Student: This site on the [ribosomal protein bS18]-alanine N-acetyltransferase from Oscillospiraceae mixes aromatic rings, which favor burial, with charged groups, which are costly to strip of water. How can a minibinder suit both?

The target is: MTIVPLSEENVQLFSQTAAKILPEAWSFETYQKQLSNSDDISFLALCNGEAAGFISVWCVCGEAEINNIGVLEKFRRMGIAKALFDSAYNAAKAEKWYLEVRESNLGAISFYEKLGFERVGMRKNFYTAPTENAVLMALQPTENGEINDI

The starting binder is: MTQEERHKTKKEILRITNERLAARGLPPLANESIFEYLAVHGIHPGVLPESREEIDELIEAVVDEVAAAQ

In silico complex, binder last:
Amino acid sequence: MTIVPLSEENVQLFSQTAAKILPEAWSFETYQKQLSNSDDISFLALCNGEAAGFISVWCVCGEAEINNIGVLEKFRRMGIAKALFDSAYNAAKAEKWYLEVRESNLGAISFYEKLGFERVGMRKNFYTAPTENAVLMALQPTENGEINDI
Amino acid sequence: MTQEERHKTKKEILRITNERLAARGLPPLANESIFEYLAVHGIHPGVLPESREEIDELIEAVVDEVAAAQ
Repeated sequence: MTIVPLSEENVQLFSQTAAKILPEAWSFETYQKQLSNSDDISFLALCNGEAAGFISVWCVCGEAEINNIGVLEKFRRMGIAKALFDSAYNAAKAEKWYLEVRESNLGAISFYEKLGFERVGMRKNFYTAPTENAVLMALQPTENGEINDI
Repeated sequence: MTQEERHKTKKEILRITNERLAARGLPPLANESIFEYLAVHGIHPGVLPESREEIDELIEAVVDEVAAAQ
């Protein structure tokens, strides 16, 4: 497995991979704009040259937000999602991490909890189609911005 | 509002706010901090004003509050 940053060479593959994974895919133009913005931190996972998953992160002033993370079904349970997060974590060096996730998405919530995220709030009726609450989750790294070794 | 639309609007609000803070010699704010100030003004991060002028006025109020707190 190889983890590579979003680049001019792979942005089209990145966008196609995200569209296969996410029910609500972001536009190619949005990822293309990330290439010129140091606050955007995104990685593509490759397995034997084949796109396997991605992460999209936005980090400003020491606070990072996971926009999306996903792995294609055929590549799941190979530690790819954790490897993607670890790459973004090391690149961002953020003091605090946030995300929103559908309350019904128990698999994603469990994954984030294993990374050290905690549930810190709820935003009522945050999602549409269907209407659903968001769970707000946060990770506060140890002093010096590192996750504790497990 | 879609996740992508919310993200774009949050980035624009943060960008403009930090430009105005820098113009006053103030340190930039993180995303969560800016939305804490917006919440005081009754702005829900999931549904933002459509008018650029309304957004600009709210950002100026936030910048003034940050400056007063320094």

Tutor: We can compare mutants, each built on the best design so far. All structures and outcomes here are computed predictions, not measurements.

Student: What do Glu4→Gln and Lys10→Tyr do in the binder's first helix?

Tutor: The mutant ranks worse and has no reliable pose. Glu4 originally hydrogen-bonds to target Ser27 and Thr30, and Lys10 forms a salt bridge with target Glu65. Removing either charge could be responsible.

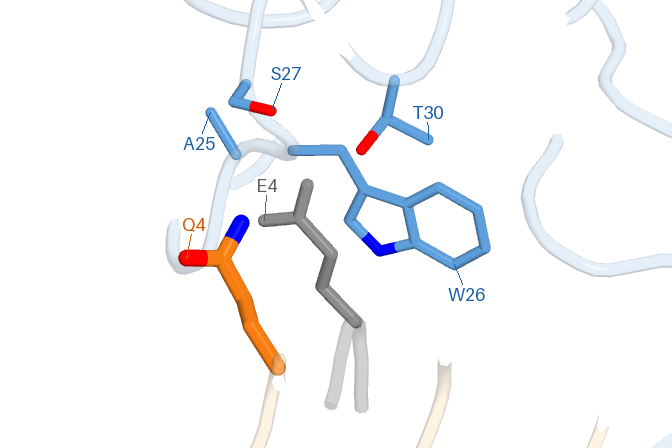
Glu4→Gln beside target Ala25, Trp26, Ser27 and Thr30, with the old side chain gray, the new one orange and target residues blue. Throughout, dashed lines are the polar contacts of just the one model drawn; the discussion ignores those that don't recur across predictions.

Student: And Gln3→Asn, with Asn31→Glu in the second helix?

Tutor: Predicted affinity is lower, and the placement is uncertain. Shorter asparagine may miss Gln3's hydrogen bonds to target Trp26, Asn67 and Asn68, while glutamate puts a charge where Asn31 rests against target Trp58.

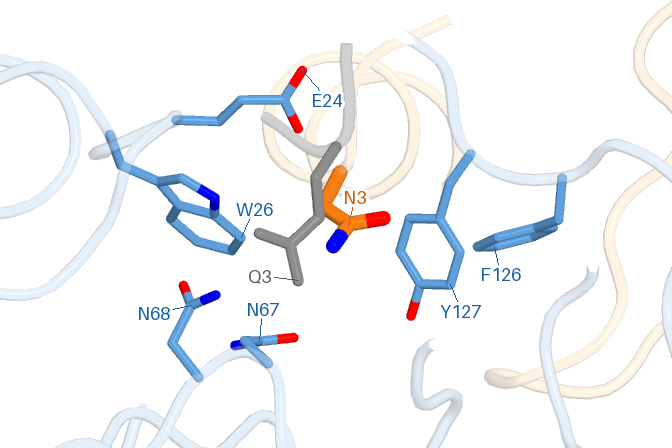
Gln3→Asn near target Glu24, Trp26, Asn67 and Asn68.

Student: What about His7→Gln and Asn31→Val?

Tutor: They come out far behind in the prediction, without a dependable pose. His7 lies against target Trp26 and Trp58 and hydrogen-bonds to Asn67. A polar ring plausibly suits both jobs, though the valine may share the blame.

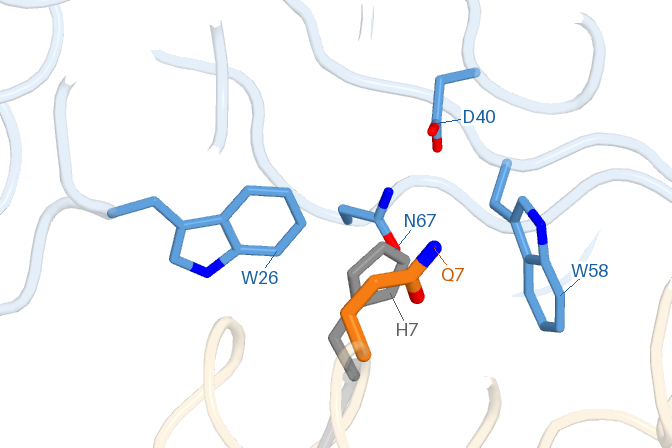
His7→Gln with target Trp26, Asp40, Trp58 and Asn67.

Student: How do Phe35→Lys, His41→Phe and Gly42→Arg fare in the second helix?

Tutor: This mutant is predicted to bind far more tightly and becomes the best design so far. None of the old residues makes a lasting contact. Now Lys35 pairs with target Glu95 and lies against Cys61 and Glu63, while Arg42 bridges to target Glu63 and Glu65 and rests on Tyr98. The backbones of Phe41 and Arg42 hydrogen-bond to target Arg123.

Positive charge probably suits this acidic stretch of strands. The binder also shifts, giving up some contacts but bringing Asn31 and Ile34 onto target Cys61 and Leu38 onto target Trp58.

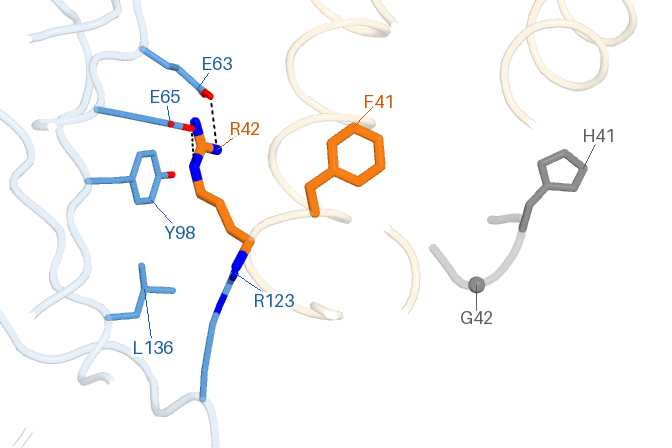
Gly42→Arg and His41→Phe with target Glu63, Glu65, Tyr98, Arg123 and Leu136.

Student: What follows from Lys8→Leu in the first helix and Glu50→Leu in a loop?

Tutor: The pair ranks far worse. Lys8's hydrogen bond to target Thr30 disappears, and the binder moves, losing bonds to target Trp26 and Arg123. Position 50 has no regular partner either way, so contacts don't reveal its share.

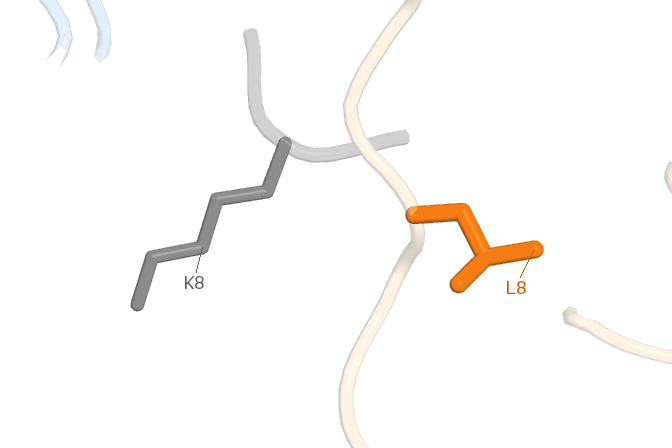
Lys8→Leu on the binder.

Student: Suppose we apply the reversions Lys35→Phe and Arg42→Gly?

Tutor: Predicted affinity is much lower. Both positions lose their salt bridges, and the second helix gives up packing on target Cys61 and Trp58. Phe41 remains, so it cannot sustain the earlier gain alone.

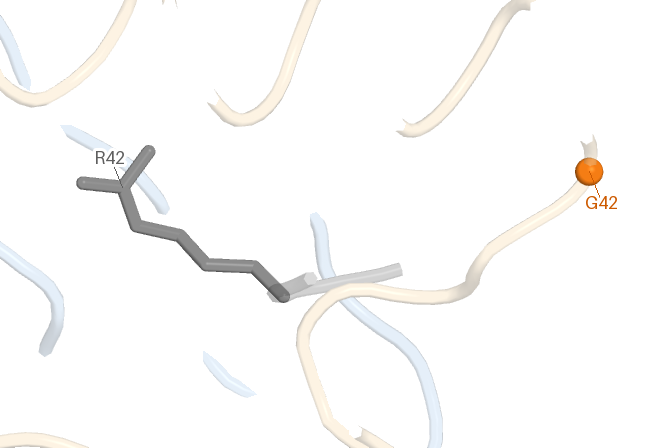
Arg42→Gly on the binder.

Student: And Gln3→Asn together with Lys8→Leu?

Tutor: That falls far behind in the prediction, with no trustworthy pose. Gln3's hydrogen bonds to target Trp26 and Asn67 are at stake, as is Lys8's to target Thr30. Both Asn3 mutants do poorly, hinting that reach matters, but neither isolates it.

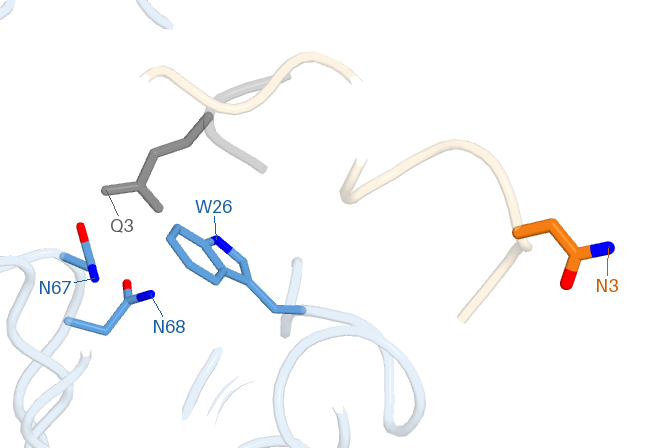
Gln3→Asn beside target Trp26, Asn67 and Asn68.

Student: What of Arg6→Trp and Phe41→Asn?

Tutor: They rank far worse. Trp6 lies against target Phe126 as arginine does, but position 41 loses its backbone bond to target Arg123, and Gln3 leaves target Trp26 and Asn67 for Tyr127. Asparagine has the same backbone, so that lost bond probably reflects the shifted pose.

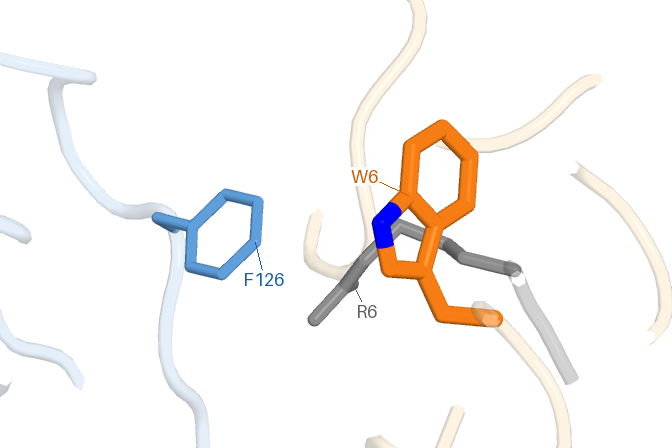
Arg6→Trp beside target Phe126.

Student: How about Glu4→Arg and Arg6→Lys?

Tutor: The mutant is predicted to bind much more weakly and cannot be placed reliably. Glu4 can accept hydrogen bonds from target Ser27 and Thr30, whereas arginine's side chain is a donor. Lysine may also cover target Phe126 less well than Arg6's flat tip.

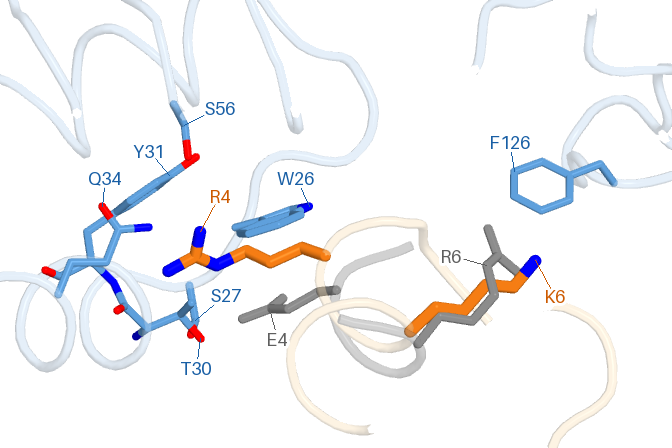
Glu4→Arg and Arg6→Lys near target Trp26, Ser27, Thr30 and Phe126.

Student: And Lys35→Asn with Leu38→Val?

Tutor: Predicted affinity is lower. Asn35 lacks lysine's salt bridge to target Glu95, and Val38 only grazes target Glu63 and Tyr98 instead of resting on Trp58. Both may be too short. The binder shifts, also separating Arg42 from target Glu65.

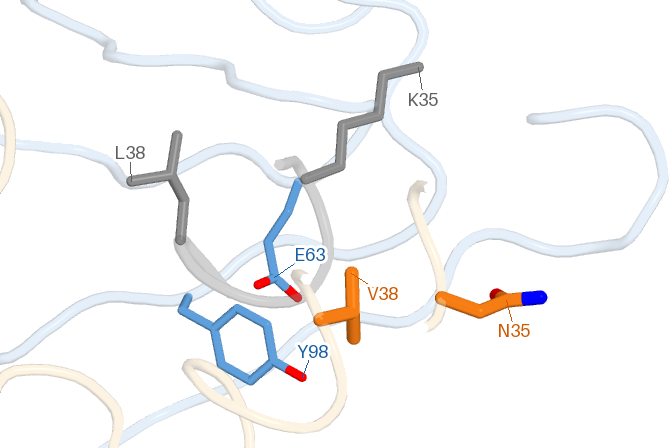
Lys35→Asn and Leu38→Val with target Glu63 and Tyr98.

Student: What happens with Ile34→Trp and Arg42→Ser?

Tutor: This ranks far worse. In the altered pose, Trp34 loses isoleucine's contact with target Cys61, and Ser42 merely brushes target Glu65. Like glycine, serine lacks the length and charge for arginine's salt bridges, a likely contributor.

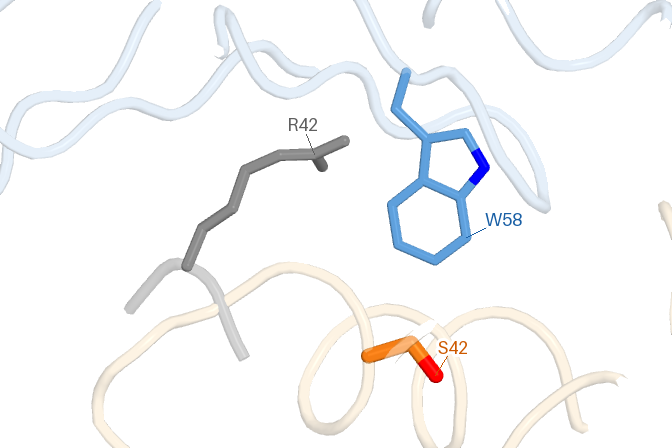
Arg42→Ser with target Trp58.

Student: What about Lys8→Leu with Ile43→Trp, at the end of the second helix?

Tutor: It comes out ahead in the prediction, and both changes are kept. Ile43 hardly reaches target Arg123, whereas Trp43 settles on the nonpolar target residues Val120 and Leu136. That burial plausibly outweighs the hydrogen bonds lost to target Thr30, Trp26 and Arg123. Leu8 is tolerated here, though not shown to help.

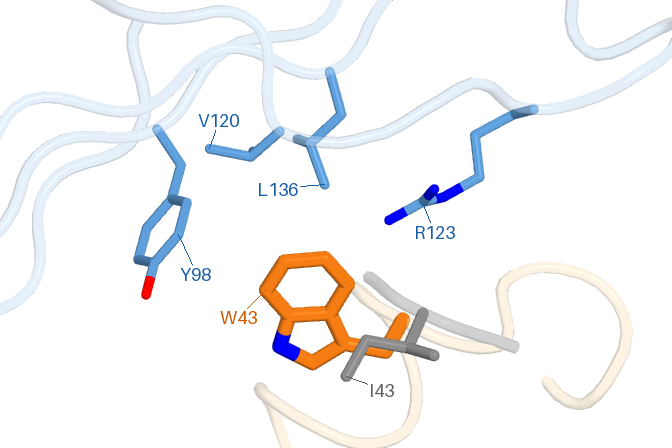
Ile43→Trp with target Tyr98, Val120, Arg123 and Leu136.

Student: And Pro28→Lys in a loop, with Tyr37→Met in the second helix?

Tutor: Predicted affinity drops sharply. Neither position holds the target before or after, yet the binder moves, taking Arg42 off target Leu136 and Pro45 off target Phe126. Losing proline's rigidity is one possible cause.

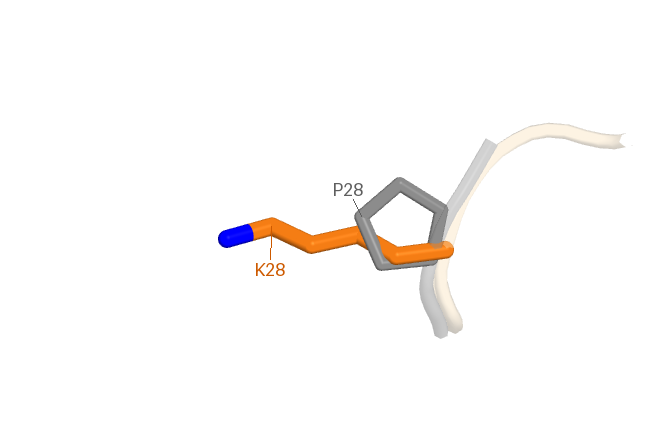
Pro28→Lys on the binder.

Student: What if Tyr37→Met comes with Ala67→Glu, in the third helix?

Tutor: That ranks better and becomes the best design so far. Neither position engages the target in either form, so contacts don't explain the gain. It does suggest that the previous loss involves Pro28→Lys.

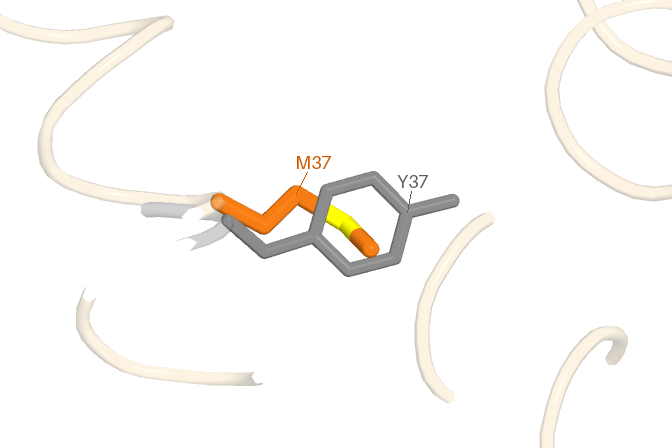
Tyr37→Met on the binder.

Student: How do Ser33→Val in the second helix and Ser51→Pro in a loop fare?

Tutor: They land far behind in the prediction, with the pose unresolved. Neither serine has a consistent target partner, so an effect on the binder's own shape is only a guess.

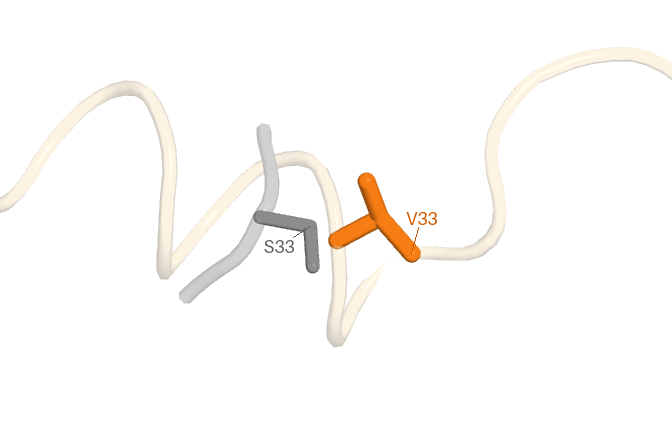
Ser33→Val on the binder.

Student: And Glu4→Thr with Lys35→Tyr?

Tutor: Binding is predicted to be much weaker, and no clear pose emerges. Threonine may not reach Glu4's partners, target Ser27 and Thr30. Tyrosine removes a positive charge lying against target Cys61 and Glu63.

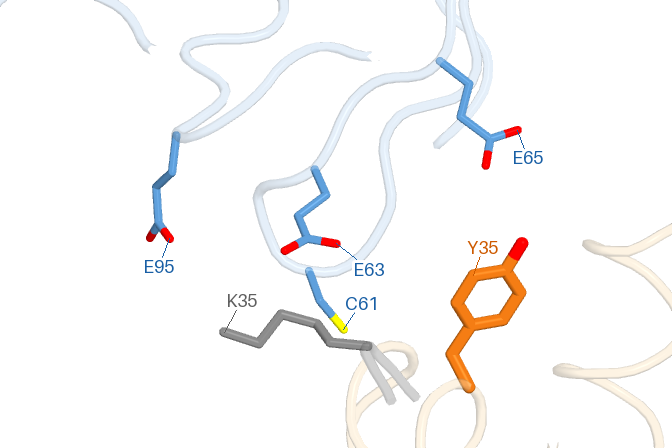
Lys35→Tyr near target Cys61, Glu63, Glu65 and Glu95.

Student: What about Arg15→Ala, Asn31→Val and His44→Asn?

Tutor: The mutant ranks far worse, and its placement is unreliable. Of the old residues, only Asn31 steadily touches the target, at Cys61. Valine may fit poorly there, but indirect effects from position 15 in the first helix or 44 in a loop remain possible.

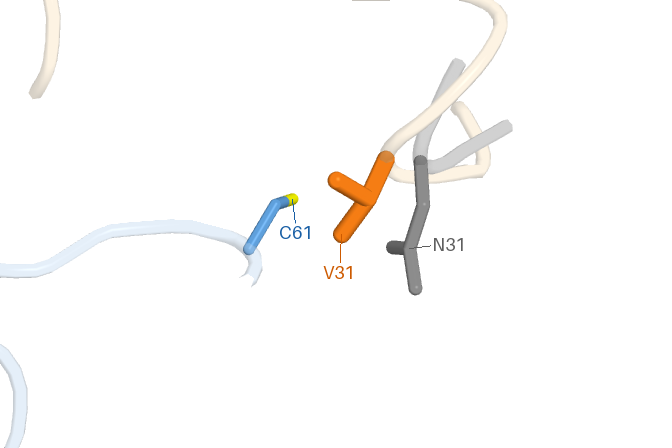
Asn31→Val beside target Cys61.

Student: Which design is best overall?

Tutor: The one carrying Lys8→Leu, Phe35→Lys, Tyr37→Met, His41→Phe, Gly42→Arg, Ile43→Trp and Ala67→Glu. It ranks far better than the start, with a confidently predicted interface.

Its sequence is: MTQEERHLTKKEILRITNERLAARGLPPLANESIKEMLAVFRWHPGVLPESREEIDELIEAVVDEVEAAQ

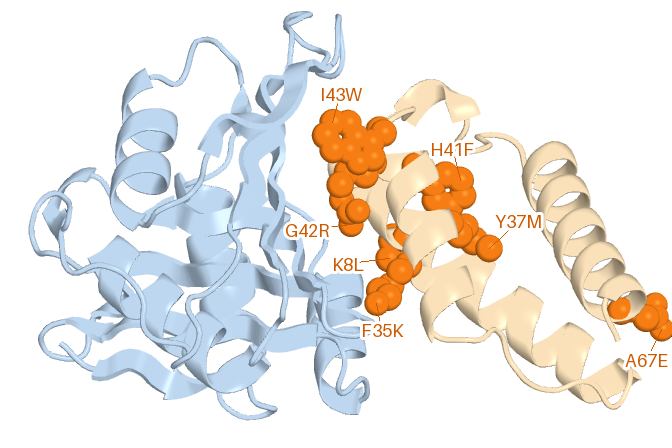
The final complex, with the target pale blue, the binder pale orange and side chains that differ from the start as orange spheres.

Student: So what does this target want from a binder?

Tutor: The predictions favor two helices that cover its aromatic rings and complement its acids. On the first, Glu4 hydrogen-bonds to target Ser27 and Thr30, Gln3 meets target Tyr127, and Arg6 meets target Phe126. His7 and Leu14 cover target Trp58, as do Lys10 and Lys11, which also pair with target Glu65 and Asp40.

On the second, they favor long, positive side chains at 35 and 42 near the target's glutamates, aliphatic ones at 34 and 38 against target Cys61, Trp58 and Val60, and a large aromatic at 43 over target Val120 and Leu136.

They disfavor replacing the binder's Glu4, His7 or Asn31, shortening its residues 3 or 38, and removing its positive charge at 10, 35 or 42. Because the changes come in groups, each of these preferences remains an inference.